The target is a bacterial DNA-binding transcriptional regulator of the ArsR family.

Target sequence: MENKSASKALSALGQETRLRVFRLLVQAGRGGKLAGDIAQELALPGATLSFHLKELGTAGLINAEQRGRTICYRADFQAMNALLAYLTENCCAGDDGCAGDMRC

Starting nanobody, numbered sequentially along the chain: QVQLVESGGGLVQAGGSLRLSCAASESISSFDEVGWFRQAPGPEREFVATISMRSGKLYYRNSVKGRFTISRDNAKNTVYLQMNNMKPEDTAVYYCAAFRDEDYGSPDDRLYWGQGTQVTVSS

Structure prediction before any mutation:
């Protein structure tokens, strides 16, 4: 994952409503949720939810699948895992095993 | 093709009032919700207020509750935003938005936007 892609995903998640929507979809798993169910569970107006779902989709964090008259939204678990891996890559590489003082 | 036309923007002093209008090319009763978003320089577009066309239920961003009132006039096919006690942080381009929970088309086809009207609040 590139720094630009990580920055875009973090910017999308840095909004309270989008974070709540994304976490709900992560918890729903691969089955996803219908937009109407998301709106009801989070007590959001449809226009507000539609705006935030577009922002999450543009950031590559969710996918939409149209199934006849309904649209099913899912978290993109591959994108989520890539973001988490990017953030934690080389964790603590600057530590030495004996360091106890703060130099900076 | 859905068209939304905002009007009523302009310059107002802090504490003043302004009324925005949104005229739709279709009957506003054909939508599930109509309302307003705004965008200041730098920040992303943010929700301001909506009205459910079916139930009449009103939704407001917390920072505008008690100061802004959304309303509709079905005879004029128009939705209004009355903005009172305006603050400099209300300065933005205000966009009319209409939502239709339709089953056909892409997810992007559910939310329609106007061109925007500039609102500037001077101190």

All structures and binding effects here come from computation rather than measurement.

## Mutant 1

How does asparagine in place of the binder's Phe99 affect the predicted favourability of binding?

Result: It drops sharply. This CDR3 phenylalanine lies against the target's helical Gly46, Ala47 and Ser50, whereas the mutant cannot be placed reliably on the target. A small polar amide probably cannot replace the ring's broad cover.

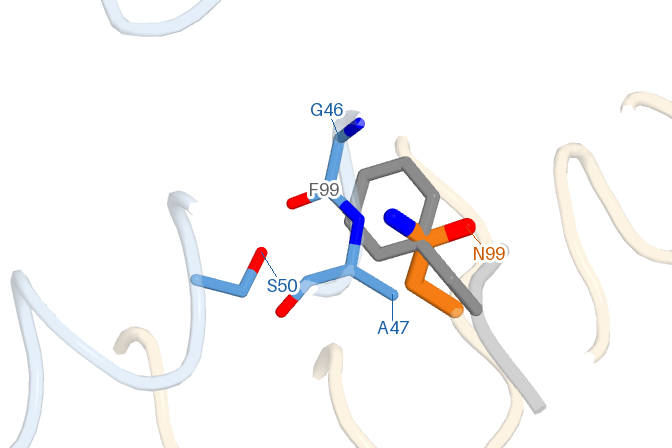
Asparagine (orange) in place of Phe99 (gray), with target Gly46, Ala47 and Ser50 in blue. Each close-up shows one of several predicted models, with close polar atoms joined by dashes; the text goes by what most predictions agree on, which may be fewer bonds.

## Mutant 2

Is the variant with tyrosine in place of Asp103, in CDR3, a stronger binder?

Result: No, it is predicted to bind about as well. Both residues touch target Arg69. A backbone hydrogen bond to target Gln66 disappears, while binder Pro107 gains contact with target Tyr73, so the changes may offset each other.

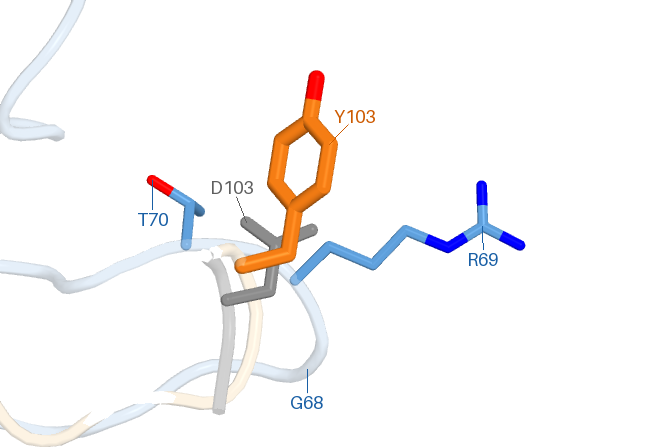
Tyrosine in place of Asp103, with target Gly68, Arg69 and Thr70.

## Mutant 3

Does tryptophan in place of Tyr59, in CDR2, improve, impair or maintain binding?

Result: It likely improves binding in the model. Tyrosine meets only Pro45 of a target loop, while tryptophan also reaches Ala43 and Leu44. The larger ring plausibly buries more of this nonpolar stretch. The mutation joins the current lead.

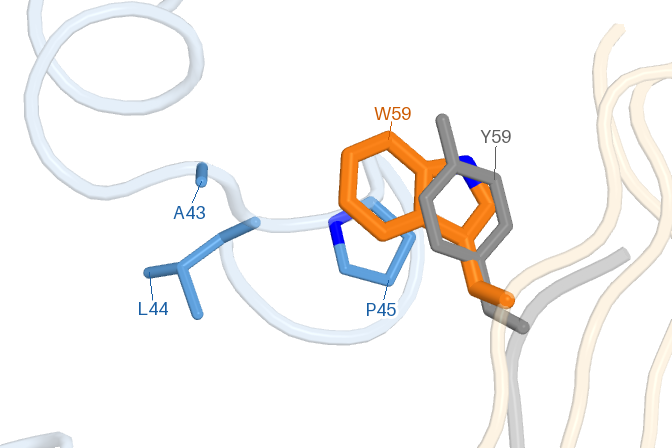
Tryptophan in place of Tyr59, with target Ala43, Leu44 and Pro45.

## Mutant 4

Would valine in place of Leu111, in CDR3, push affinity up or down?

Result: Far down, by prediction. Leucine rests on the target's helical Ala47 and Phe51, and with valine no dependable binding arrangement emerges. Though still hydrophobic, valine is shorter and branches nearer the backbone, so it may fit this spot poorly.

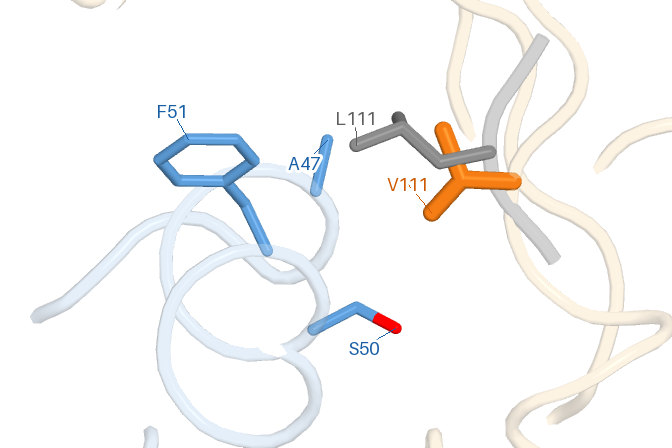
Valine in place of Leu111, with target Ala47, Ser50 and Phe51.

## Mutant 5

Does the variant with valine in place of Thr50, in CDR2, outperform the current lead?

Result: Yes, it is predicted to bind better. Threonine only grazes target Pro45, while valine settles against it. Exchanging a hydroxyl for a methyl at similar size probably suits proline's nonpolar ring. The mutation is carried forward.

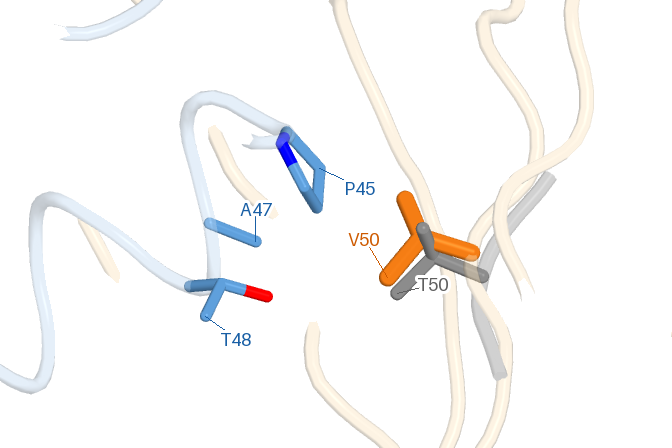
Valine in place of Thr50, with target Pro45, Ala47 and Thr48.

## Mutant 6

Is phenylalanine in place of Asp108, in CDR3, tolerated without loss of affinity?

Result: Yes, and predicted affinity even improves. Aspartate merely brushes target Lys54. Phenylalanine nestles between the target's helix (Leu53, Lys54, Gly57) and strands (Ile62, Asn63, Ala64, Tyr73), and binder Pro107 gains contact with target Ala64. The ring appears to fill a largely hydrophobic pocket, and the current lead keeps it.

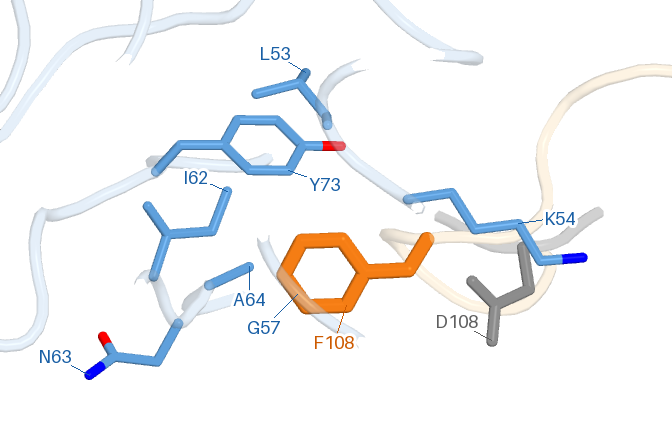
Phenylalanine in place of Asp108, with target Leu53, Lys54, Gly57, Ile62, Asn63, Ala64 and Tyr73.

## Mutant 7

What does tryptophan in place of Phe99 do to the computed favourability of binding?

Result: It is essentially unaffected. Tryptophan still covers target Gly46 and Ala47, and hydrogen-bonds to target Ser50 where phenylalanine simply leans on it. Given the asparagine result, aromatic cover seems to matter more than a polar group. Phe99 stays.

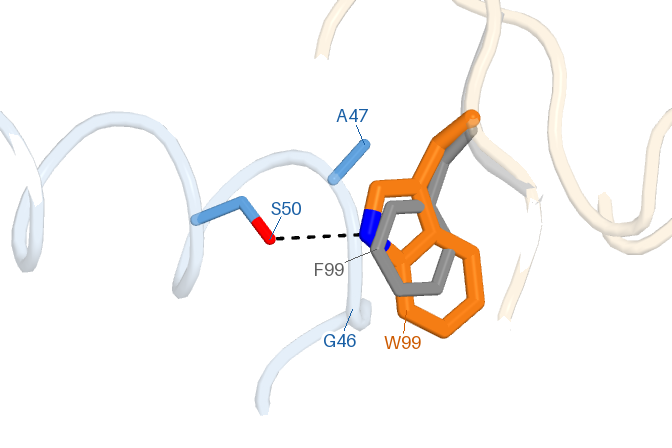
Tryptophan in place of Phe99, with target Gly46, Ala47 and Ser50.

## Mutant 8

Does phenylalanine in place of Leu111 make a stronger binder?

Result: No, it is predicted to make a much weaker one. In the current lead, leucine touches target Ala47, Ser50 and Phe51; phenylalanine loses Ala47. With both smaller valine and larger phenylalanine faring badly, the site seems to select for shape as well as hydrophobicity.

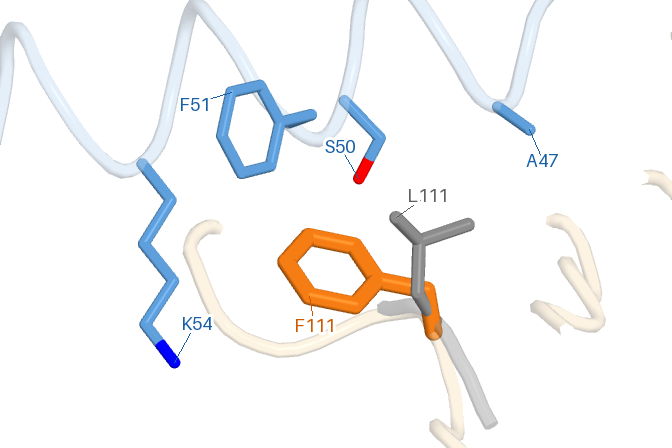
Phenylalanine in place of Leu111, with target Ala47, Ser50, Phe51 and Lys54.

## Mutant 9

Is lysine in place of Tyr104, in CDR3, expected to improve, impair or maintain binding?

Result: It likely maintains binding. Tyrosine lies along target Gln66, Gly68 and Arg69, and hydrogen-bonds to that arginine. Lysine makes no lasting contact, so these interactions may contribute little. Tyr104 stays.

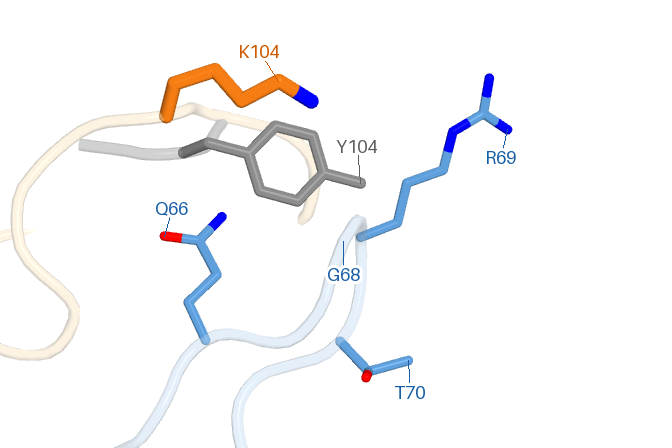
Lysine in place of Tyr104, with target Gln66, Gly68, Arg69 and Thr70.

## Mutant 10

Which way does tyrosine in place of Glu33, in CDR1, move affinity?

Result: Steeply down, in the prediction. Glutamate touches target Pro45 and Gly46 and hydrogen-bonds to the backbone of Gly46 and Ala47; the mutant yields no trustworthy complex. These target residues begin a helix, whose exposed backbone NH groups suit a carboxylate. Bulky, neutral tyrosine probably cannot fill that role.

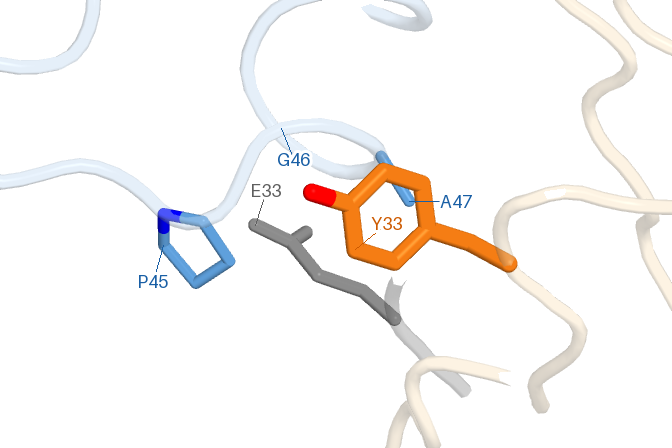
Tyrosine in place of Glu33, with target Pro45, Gly46 and Ala47.

## Mutant 11

With arginine in place of Tyr104, does the binder outperform the current lead?

Result: No, they are predicted to perform alike. Arginine gives up tyrosine's contacts with target Gly68 and Arg69 and only skims Gln66. As with lysine, a positive charge here carries no evident cost, perhaps because flexible side chains can turn toward solvent.

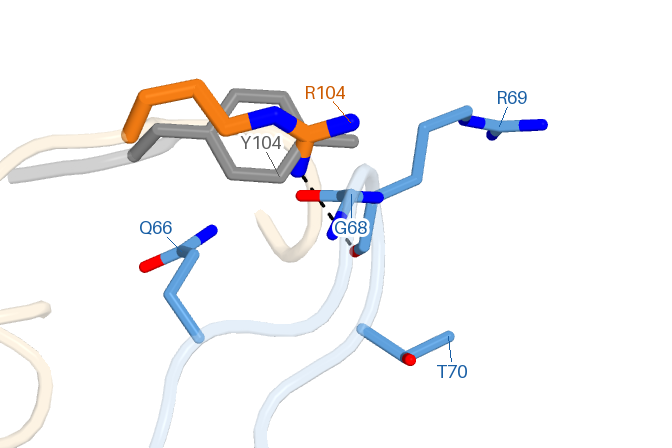
Arginine in place of Tyr104, with target Gln66, Gly68, Arg69 and Thr70.

## Mutant 12

Can the binder accept glutamine in place of Phe108 without losing affinity?

Result: No, predicted affinity is lost. Of the pocket that phenylalanine occupies, glutamine touches only target Ala64, and binder Pro107 loses its own contact with that residue. A flexible polar chain seems a poor filler for this space.

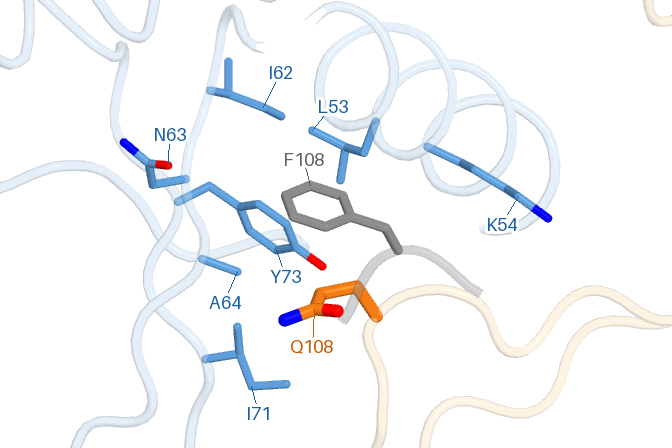
Glutamine in place of Phe108, with target Leu53, Lys54, Ile62, Asn63, Ala64, Ile71 and Tyr73.

## Mutant 13

How is the favourability of binding affected by phenylalanine in place of Tyr104?

Result: It is about the same by computation. The ring, now without its hydroxyl, makes only glancing contact with target Gln66. Tyrosine's hydrogen bond to target Arg69 again appears dispensable.

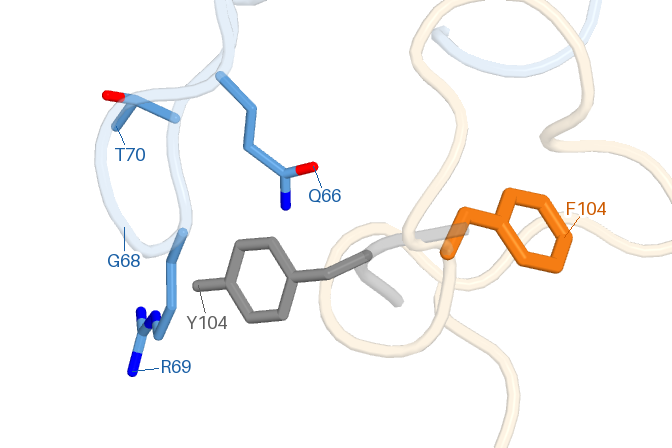
Phenylalanine in place of Tyr104, with target Gln66, Gly68, Arg69 and Thr70.

## Mutant 14

Is the variant with tryptophan in place of Tyr104 a stronger binder?

Result: No, its modelled binding is comparable. Tryptophan keeps none of tyrosine's contacts and finds no consistent partner on the target. A larger ring presumably helps only where it has a surface to cover.

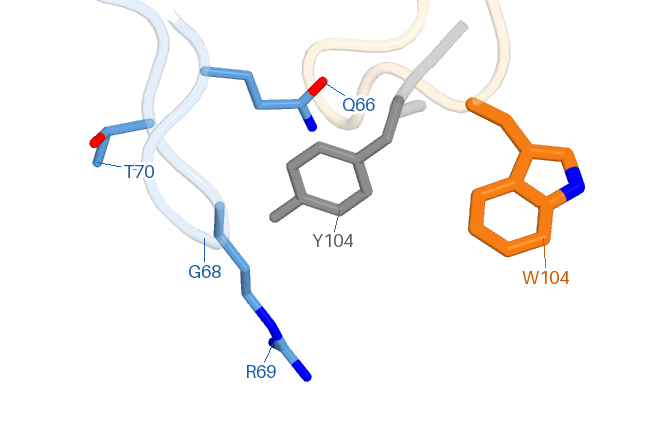
Tryptophan in place of Tyr104, with target Gln66, Gly68, Arg69 and Thr70.

## Mutant 15

Does serine in place of Phe108 improve, impair or maintain predicted binding?

Result: It likely impairs binding. Serine touches only target Lys54, leaving most of the pocket unfilled. Binder Asp109 loses its salt bridge to that lysine. Binder Pro107 loses contact with target Ala64, and its backbone hydrogen bond shifts from target Tyr73 to Ser50. Phenylalanine may therefore also hold its neighbours in position.

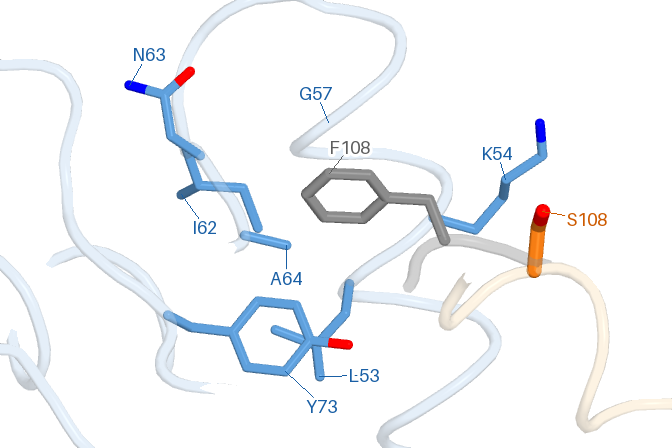
Serine in place of Phe108, with target Leu53, Lys54, Gly57, Ile62, Asn63, Ala64 and Tyr73.

## Mutant 16

Would leucine in place of Tyr104 push affinity up or down?

Result: Neither, the prediction suggests. Leucine still touches target Arg69 but lacks tyrosine's hydrogen bond and other contacts. As with the other replacements here, the lost contacts seem to matter little, and Tyr104 stays.

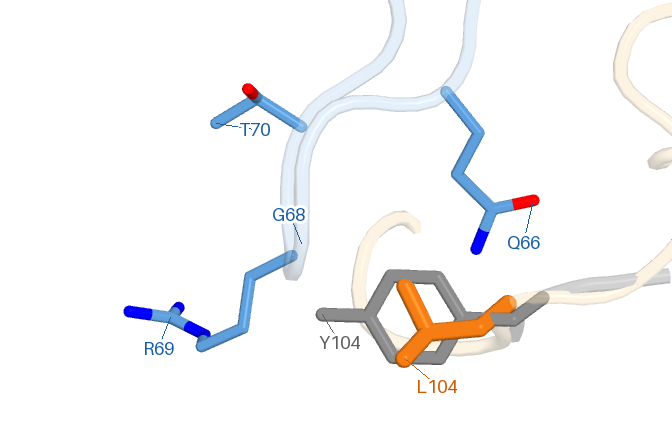
Leucine in place of Tyr104, with target Gln66, Gly68, Arg69 and Thr70.

## The final design

The best design has valine in place of Thr50, tryptophan in place of Tyr59 and phenylalanine in place of Asp108. It is predicted to bind far better than the starting nanobody, with a confidently modelled interface.

Final sequence: QVQLVESGGGLVQAGGSLRLSCAASESISSFDEVGWFRQAPGPEREFVAVISMRSGKLWYRNSVKGRFTISRDNAKNTVYLQMNNMKPEDTAVYYCAAFRDEDYGSPFDRLYWGQGTQVTVSS

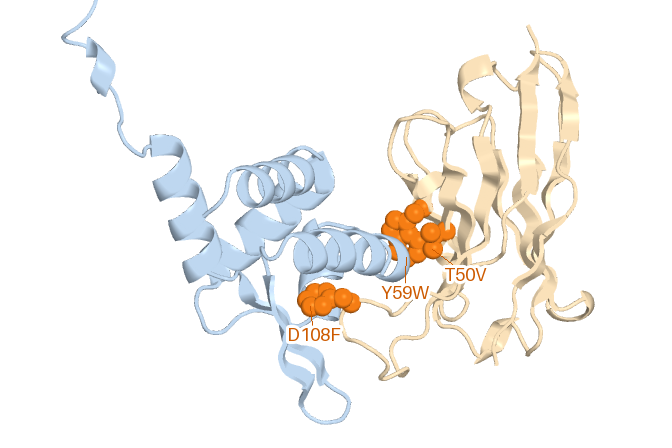
The final complex, with the target pale blue, the binder pale orange and the changed side chains as orange spheres.

## What this target wants

The predictions favor close cover of the target helix that begins at Gly46. On the binder, that means Glu33 bonding to the helix's exposed backbone, an aromatic ring at 99 (phenylalanine or tryptophan) and leucine at 111. They also favor nonpolar Val50 and broad Trp59 against target Pro45, and Phe108 in the pocket between helix and strands.

Binder Phe37, Arg45 and Trp113 meet target Phe51, and binder Glu44 pairs with target Arg18, but these framework contacts remain untested. Binder position 104 accepts varied side chains without predicted gain or loss, as 103 accepts tyrosine.

The changes to avoid, by these predictions, are tyrosine at 33, a small polar residue such as asparagine at 99, valine or phenylalanine at 111, and polar or acidic side chains that leave the pocket at 108 unfilled.